Client: The target is an HTH cro/C1-type domain-containing protein from Rhodospirillales.

Target sequence: MTNINFNNVINRLKAAGKIKSEADMGNLLGKGPSYVSSRKSKNRPPSLDALTHLAFNLEQDIQEFQDEAREGLASVEEWESASILWELQNEVFAVIRETVQRDRPEVFDRHPELKRMTSWIKD

Starting minibinder: MSVEELFEKLSPEDKEAVREIIAPIEKSSKRRGKDDPEEAIEALVTGAMVLLVLAEDAGEAGNPVLDVLIKIVAEKAEEIKEEINRRKRRKR

Predicted starting complex, target first:
């Protein structure tokens, strides 16, 4: 489950109006415009750093939407776009957790608080 | 020593850093947990994982700001977990 499907994510981000191209996706991942095509050609998932940048950008967008909605400024189209971003954020969070558990298991042994909290999450 | 005591020993700059980092994690946790408190825990754990990995990669593993951050996140997650467990006992 560590594999984000780049095309699926790109299509959903386009539907939400967040990006216009694969190159724009690279920027959301905190990388350059060729990042996605390079990772796809090598059959490699995005790095944890890239996933974290994406998660941060999604959270910022959702928080900005909530601020606009609280002020009564959100259109129907903006509500629909936010729904897509919320669903995607759930999936990105799960991929991040799985990536850390797979690639950095030593962090859980060093930090008992994290190990305990992680045990509460069902995969 | 309590999380509150550890926080109060931080410099004013470090206290502000803790507040700035915790705020979006807590806001995301509360937003996601409105209908499903298990989603609140998932957001807190994800935030903690990212904080720890990024700090270790940056060579900041012993930073007292990081220690306070993780303890705050853990305290919030424990409160939510206890409420989830109380709800499950009522439904059995």
């Amino acid at each position: 489950m560590t594999n984000i499907n780049f095309n699926n994510v790109i299509n959903r981000l386009k539907a939400a109006g967040k990006i216009k191209s694969e190159a724009d996706m690279g920027n959301l991942l905190g990388k350059g415009p060729s990042y996605v095509s390079s990772r796809k050609s090598k059959n490699r998932p995005p790095s944890l750093d890239a996933l974290t940048h994406l998660a941060f950008n999604l959270e910022q967008d959702i928080q900005e939407f909530q601020d606009e909605a609280r002020e009564g400024l959100a259109s129907v189209e903006e509500w629909e776009s936010a729904s897509i971003l919320w669903e995607l954020q759930n999936e990105v969070f799960a991929v991040i957790r799985e990536t850390v558990q797979r690639d950095r298991p030593e962090v859980f042994d060093r930090h008992p608080e994290l190990k305990r909290m992680t045990s509460w999450i069902k995969d | 020593m309590s999380v509150e005591e550890l926080f109060e020993k931080l410099s004013p700059e470090d206290k502000e850093a803790v507040r700035e980092i915790i705020a979006p994690i807590e806001k995301s946790s509360k937003r996601r947990g409105k209908d499903d408190p298990e989603e609140a825990i998932e957001a807190l754990v994800t935030g903690a994982m990212v904080l720890l990995v990024l700090a270790e990669d940056a060579g900041e593993a012993g930073n007292p700001v990081l220690d306070v951050l993780i303890k705050i996140v853990a305290e919030k997650a424990e409160e939510i977990k206890e409420e989830i467990n109380r709800r499950k006992r009522r439904k059995r």

Consultant: Every structure here, and every gain, loss or lack of change in binding, is computed rather than measured.

Client: The first candidate mutates the binder: M to E at position 49, A to V at 77 and K to N at 81. M49 sits among target R97, V100, F108, L114 and T118; A77 touches target M117, and K81 target W120. Does this improve complementarity?

Consultant: No, predicted binding worsens greatly. Binder V77 adds target W120, but E49 loses R97 and T118. Placing a charge in a largely nonpolar pocket is probably costly.

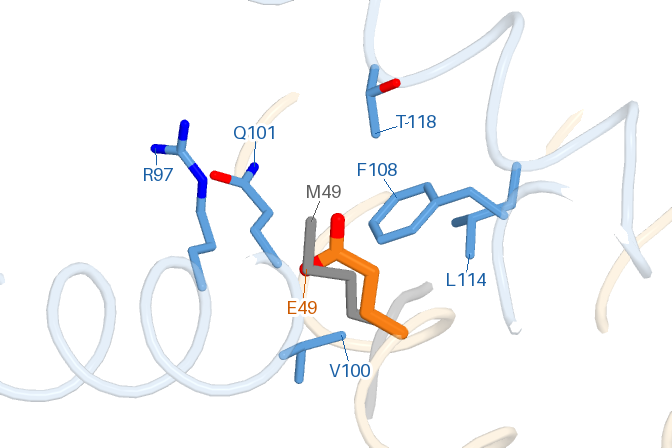
M to E at position 49, old side chain gray and new orange, with target V100, F108 and L114 in blue. The close-ups each come from a single predicted structure, whose polar contacts are dashed; a bond that most other predictions lack is treated as absent in the text.

Client: Could you estimate whether K to R at position 27, R to Y at 32, E to Q at 38 and K to R at 81 strengthen, weaken or preserve binding? K27 touches target Q63, R32 meets N90 and F93, K81 meets W120, and E38 has no steady partner.

Consultant: They strengthen it, by this estimate, and become the running best. Binder Y32 lies against target W86, Q89, N90 and F93, a patch that plausibly suits an aromatic ring with a polar tip. R27 pairs with target E59, Q38 hydrogen-bonds to W120's backbone, and R81 retains W120. No single mutation can be credited.

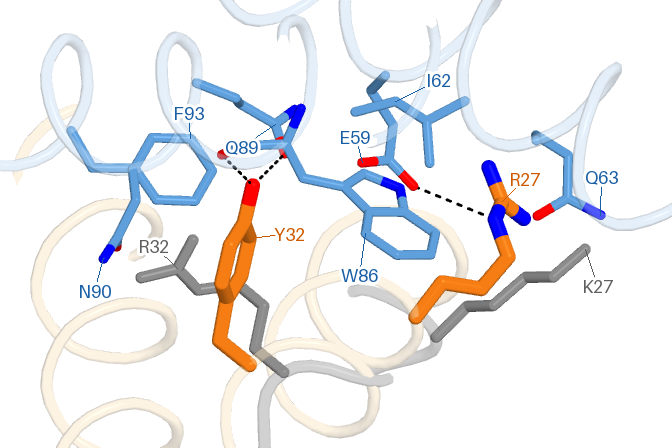
R to Y at position 32 and K to R at 27, near target E59, Q63, W86 and F93.

Client: Do R to K at position 27, R to N at 31 and D to Y at 57 weaken binding? Both arginines pair with target E59, R31 also hydrogen-bonds to Q66 and Q89, and D57 pairs with R104.

Consultant: Yes, severely, in the prediction. No reliable bound arrangement emerges, so lost charge pairing is only a possible cause.

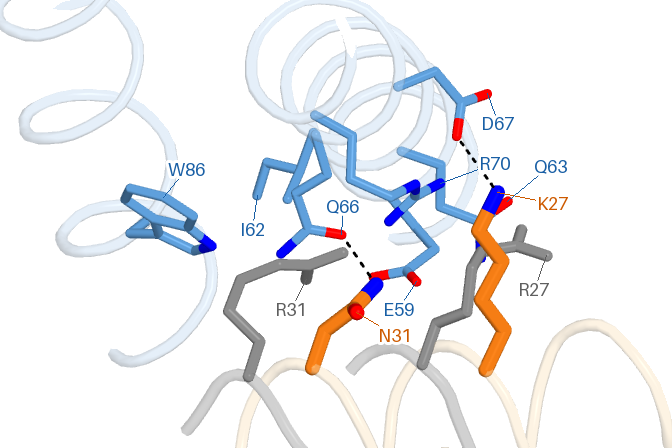
R to N at position 31 and R to K at 27, near target E59, Q63 and Q66.

Client: Classify the effect of E to T at position 42, D to E at 57 and R to Y at 81 as increased, decreased or unchanged binding. E42 touches target R97 and I121, D57 pairs with R104, and R81 meets W120.

Consultant: Increased, as modelled, making this the running best. Binder T42 keeps target R97, E57 trades R104 for a hydrogen bond to H53, and Y81 rests on W120. Contact between aromatic rings may help, though nothing isolates it.

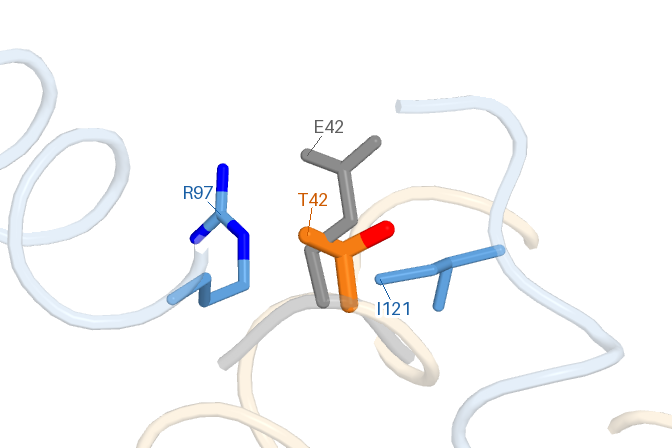
E to T at position 42, beside target R97 and I121.

Client: Suppose P to S at position 24, Y to F at 32 and V to A at 73 are introduced. P24's backbone hydrogen-bonds to target Q63, Y32 bonds to W86, Q89 and N90, and V73 grazes M117. What happens to binding?

Consultant: It is expected to weaken sharply. Binder S24 loses its contact, F32 retains only target W86, and A73 still grazes M117. The tyrosine hydroxyl may be what holds the ring in place.

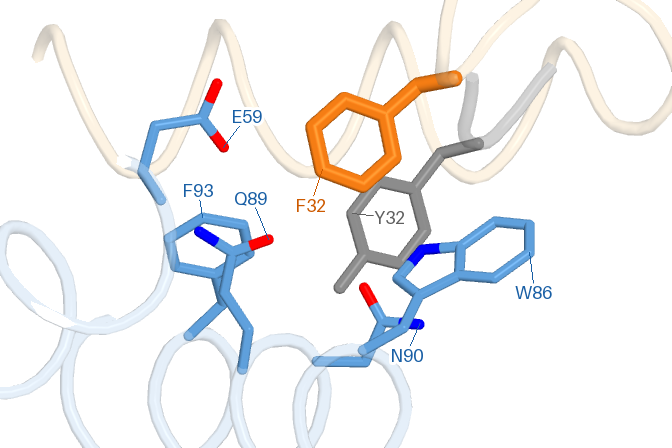
Y to F at position 32, near target W86, Q89 and N90.

Client: Do Y to W at position 32, E to P at 57 and D to E at 67 improve complementarity? Y32 occupies the target's W86 patch, E57 bonds to H53, and binder D67 lies near target E113.

Consultant: No, computed binding is much worse. Binder W32 loses target F93, P57 merely brushes R104, and E67 has no steady partner. Tryptophan may fit poorly, and proline may disturb the helix.

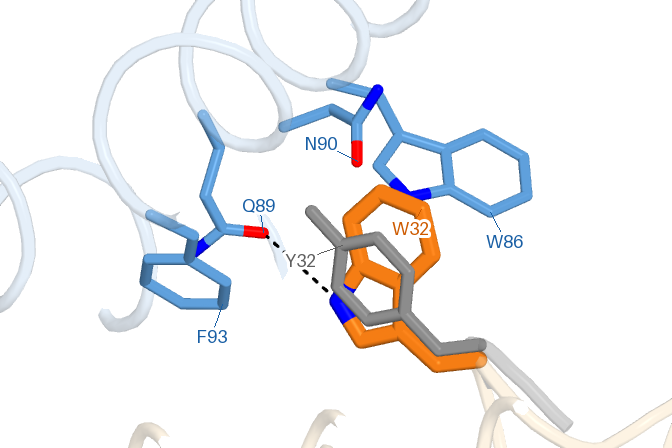
Y to W at position 32, near target W86, Q89 and F93.

Client: What is your best estimate for R to K at position 27, S to N at 28, L to V at 52 and V to I at 73? On the target, R27 pairs with D67, S28 bonds to E59, L52 touches H111, and V73 grazes M117.

Consultant: Binding weakens, by this estimate. Binder N28, V52 and I73 all gain contact, but K27 lacks the salt bridge, and hydrogen bonds from binder P24, R31 and Y32 are lost, perhaps outweighing the gains.

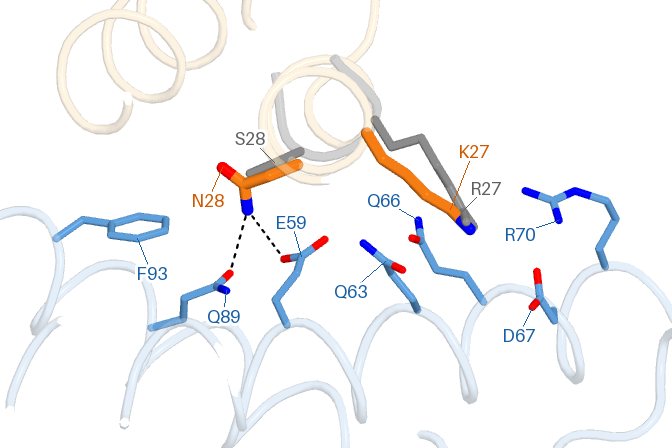
R to K at position 27 and S to N at 28, near target E59, D67 and Q89.

Client: Do E to R at position 57, A to M at 77 and Y to L at 81 weaken binding? E57 meets target H53, A77 meets M117 and W120, and Y81 rests on W120.

Consultant: Yes, the predicted loss is large. Binder R57 pairs with target D49 and M77 keeps both neighbors, but L81 leaves W120 and the binder shifts. Extra bulk at 77 or the missing ring could be responsible.

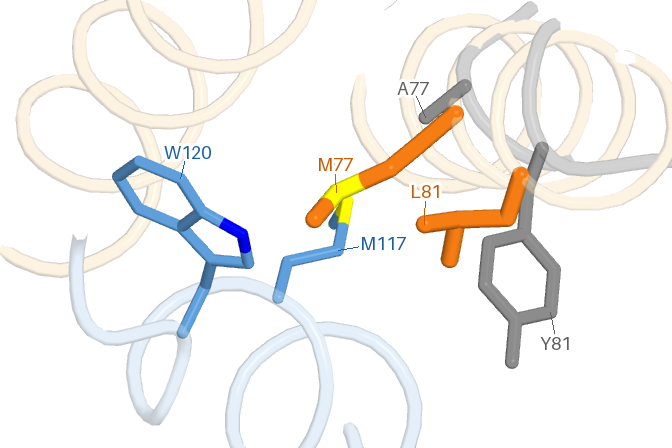
A to M at position 77 and Y to L at 81, near target M117 and W120, with the old binder overlaid on the new pose.

Client: How would you classify V to I at position 50, V to L at 53 and E to K at 57? Both valines touch target T52, V53 also touches L48, and E57 bonds to H53.

Consultant: Essentially unchanged in predicted binding, so the running best stays. Binder I50 adds target F93 and I96, L53 keeps its partners, and K57 pairs with D49. This stretch seems to tolerate slightly larger nonpolar residues and a charge reversal.

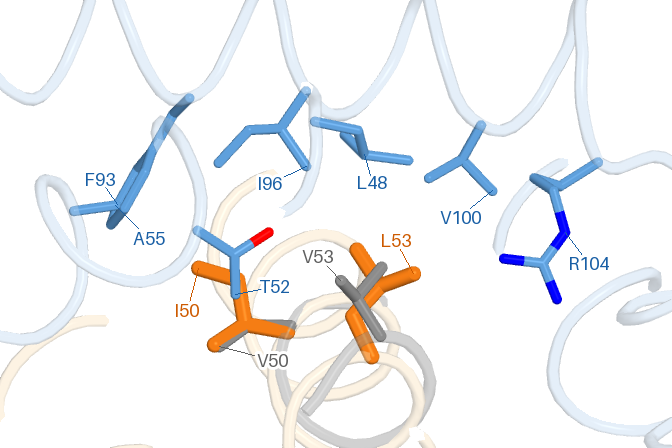
V to L at position 53 and V to I at 50, near target L48, T52 and I96.

Client: Is binding lost with R to K at position 31, M to H at 49, K to F at 71 and A to F at 77? R31 pairs with target E59, M49 fills the F108 pocket, K71 pairs with E113, and A77 touches M117 and W120.

Consultant: Yes, modelled binding declines steeply. The binder docks differently, with H49 touching target T118 and the other three disengaged. Disrupting several anchors together probably explains it.

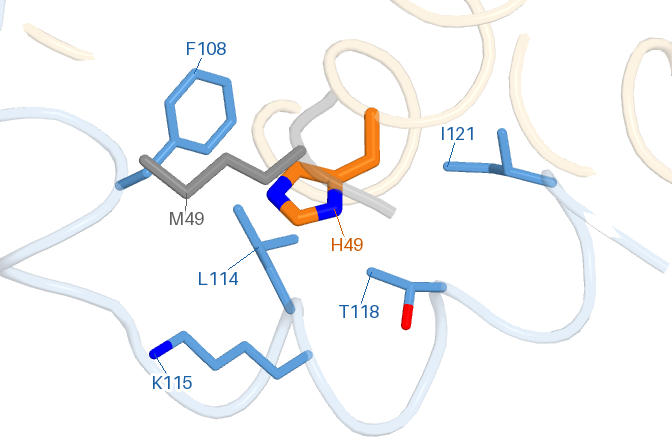
M to H at position 49, near target F108, L114 and T118, with the old binder overlaid on the new pose.

Client: Suppose a candidate carries E to K at position 20, A to L at 74 and Y to H at 81. E20 has no steady partner, A74 touches target E113, and Y81 meets W120. What happens?

Consultant: Little change is predicted, and the running best stands. Binder K20 stays free, H81 keeps target W120, and L74 adds L114 and M117. Contacts lost by binder I41 and V45 may offset that gain.

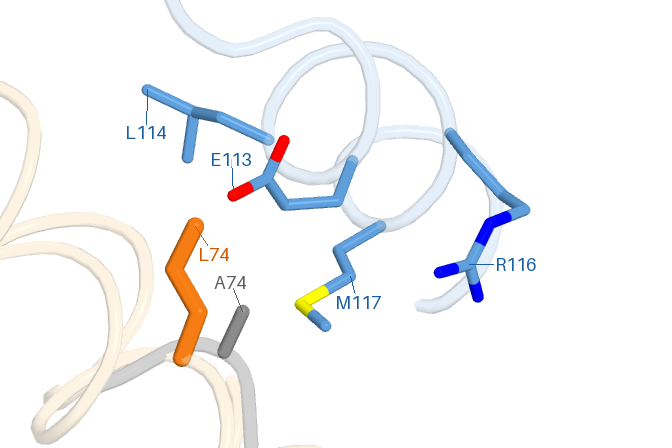
A to L at position 74, near target E113, L114 and M117.

Client: Do R to Y at position 27, V to A at 50 and E to V at 56 improve complementarity? R27 meets target Q63 and D67, V50 touches T52, and E56 pairs with R104 and R110.

Consultant: No, predicted binding worsens markedly. The binder shifts: Y27 skims target Q63, A50 meets F56, and V56 lies against V100, R104 and V107. These contacts apparently cannot replace the salt bridges.

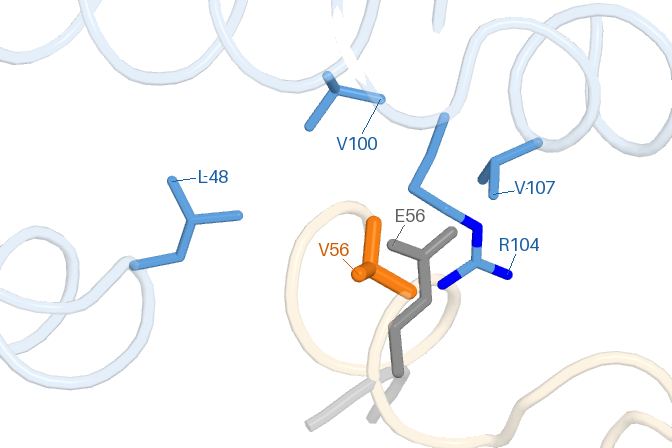
E to V at position 56, near target V100, R104 and V107, with the old binder overlaid on the new pose.

Client: Could you estimate the effect of P to N at position 24, L to I at 44, E to Q at 56 and Y to K at 81? P24 bonds to target Q63, L44 grazes M117, E56 pairs with R104 and R110, and Y81 meets W120.

Consultant: Binding weakens greatly, by this estimate. Binder N24 and I44 lack steady contacts, K81 keeps target W120, and Q56 bonds to E106 instead of the arginines. The missing negative charge is a likely contributor.

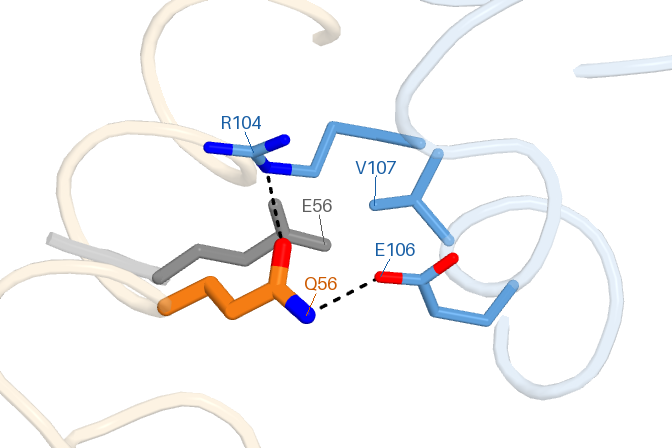
E to Q at position 56, near target R104 and E106, with the old binder overlaid on the new pose.

Client: Do E to Q at position 57, K to N at 71, A to G at 74 and A to R at 77 weaken binding? E57 meets target H53, K71 and A74 touch E113, and A77 touches M117 and W120.

Consultant: Yes, heavily, as computed. The binder shifts, Q57 brushes target D49, N71 and G74 disengage, and R77 keeps only M117. Glycine may loosen the helix, while arginine may crowd a snug site.

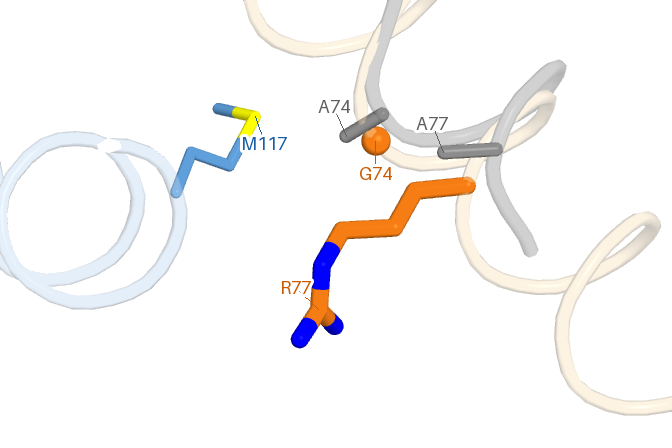
A to R at position 77 and A to G at 74, near target M117, with the old binder overlaid on the new pose.

Client: Classify the effect of R to H at position 31, L to V at 54, D to L at 67 and A to V at 74. R31 bonds to target E59, Q66 and Q89, L54 touches T52 and H53, and binder D67 and A74 neighbor target E113.

Consultant: Greatly decreased binding is predicted, with no trustworthy placement to inspect. Histidine, shorter and mostly neutral, probably cannot reproduce arginine's network.

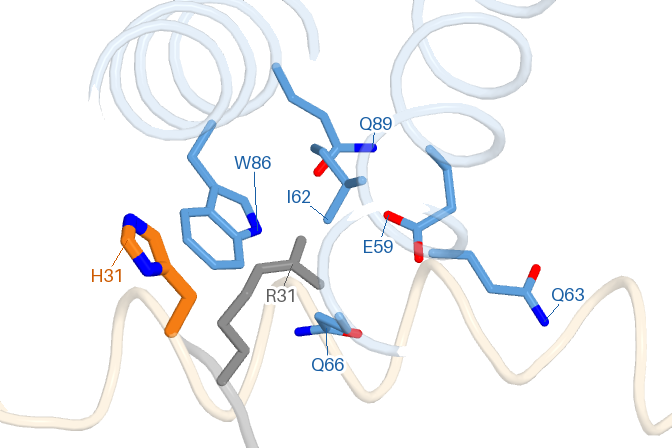
R to H at position 31, near target E59, Q66 and Q89.

Client: Is binding lost with L to A at position 44, E to Q at 56 and E to D at 57? L44 grazes target M117, E56 pairs with R104 and R110, and E57 bonds to H53.

Consultant: Yes, computed binding falls sharply. Binder A44 is out of contact, and Q56 only skims target R104 and E106. D57 picks up R104, but seemingly cannot stand in for the acid at 56.

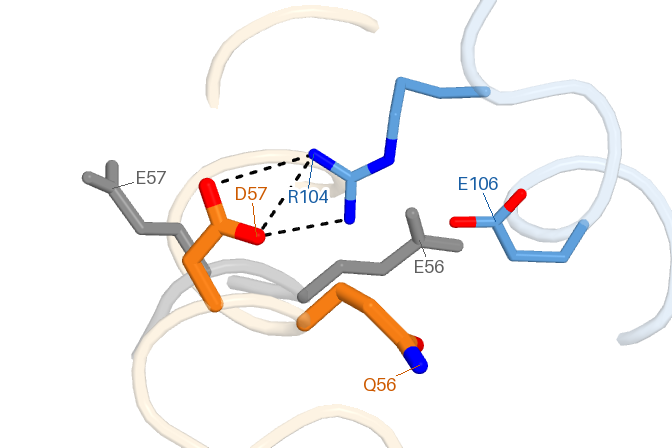
E to Q at position 56 and E to D at 57, near target R104 and E106, with the old binder overlaid on the new pose.

Client: Suppose E to K at position 56, E to L at 57 and V to T at 73 are introduced. E56 pairs with those target arginines, E57 bonds to H53, and V73 grazes M117. What happens?

Consultant: Binding is expected to become far weaker. Binder L57 touches target D49 and T73 still grazes M117, while K56 puts a positive charge beside R104, probably turning attraction into repulsion.

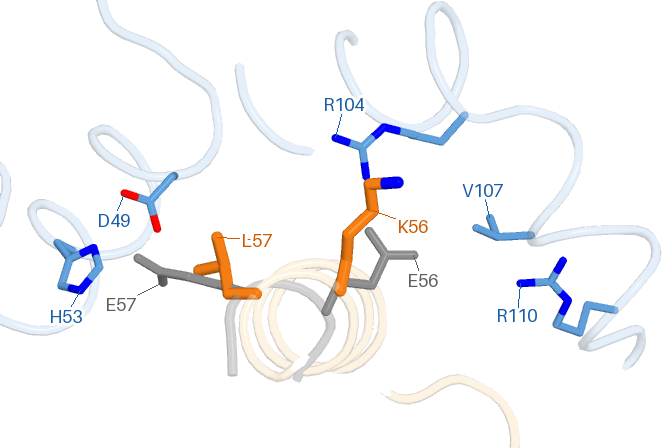
E to L at position 57 and E to K at 56, near target D49, H53, R104 and R110.

Client: Do M to K at position 49, V to T at 53, E to D at 56 and Y to F at 81 improve complementarity? M49 fills the target's F108 pocket, V53 touches L48 and T52, E56 pairs with R104 and R110, and Y81 meets W120.

Consultant: No, predicted binding worsens drastically, and no dependable complex emerges. Burying lysine is a plausible cause, but there are no contacts to confirm it.

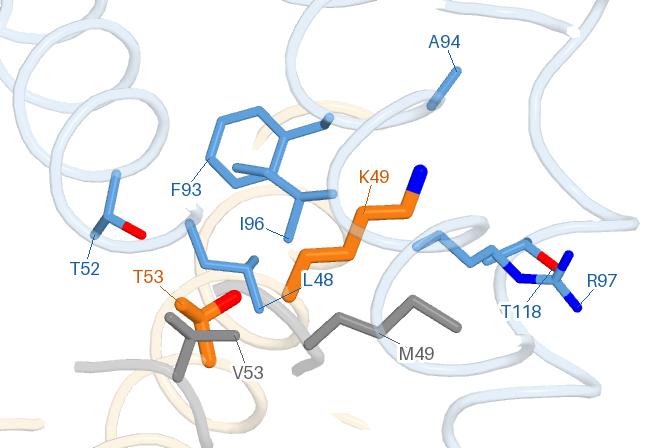
M to K at position 49 and V to T at 53, near target L48, T52 and R97.

Client: Which design is best overall?

Consultant: The fourth candidate, predicted to bind far better than the start. It carries R27, Y32, Q38, T42, E57 and Y81.

Its sequence: MSVEELFEKLSPEDKEAVREIIAPIERSSKRYGKDDPQEAITALVTGAMVLLVLAEEAGEAGNPVLDVLIKIVAEKAEEIYEEINRRKRRKR

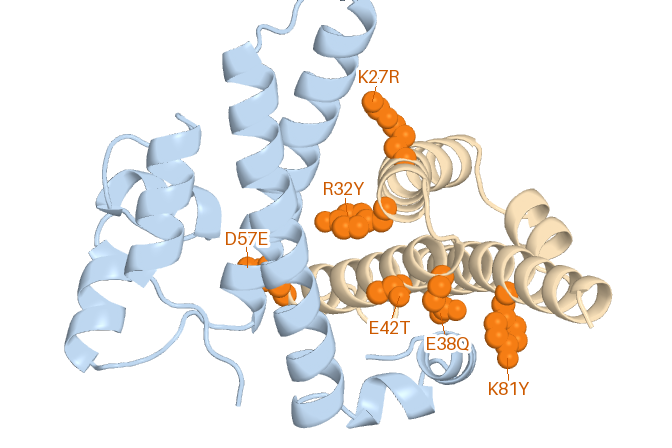
The final complex, target pale blue and binder pale orange, with side chains that differ from the start as orange spheres.

Client: What does this target want from a binder?

Consultant: Mutations come in groups, so individual roles are inferred. The predictions favor arginine at binder position 31 for target E59, Q66 and Q89, arginine at 27 for Q63 and D67, and tyrosine at 32 for the W86 patch. They also favor methionine at 49 in the target's nonpolar pocket, glutamate at 56 facing R104 and R110, and a small residue at 77 with a ring at 81 against W120.

Binder positions 50, 53 and 74 appear to accept somewhat larger nonpolar side chains, and 57 accepts lysine. The predictions argue against charge at 49, bulk at 77, removing the acid at 56, or replacing binder R31 or Y32.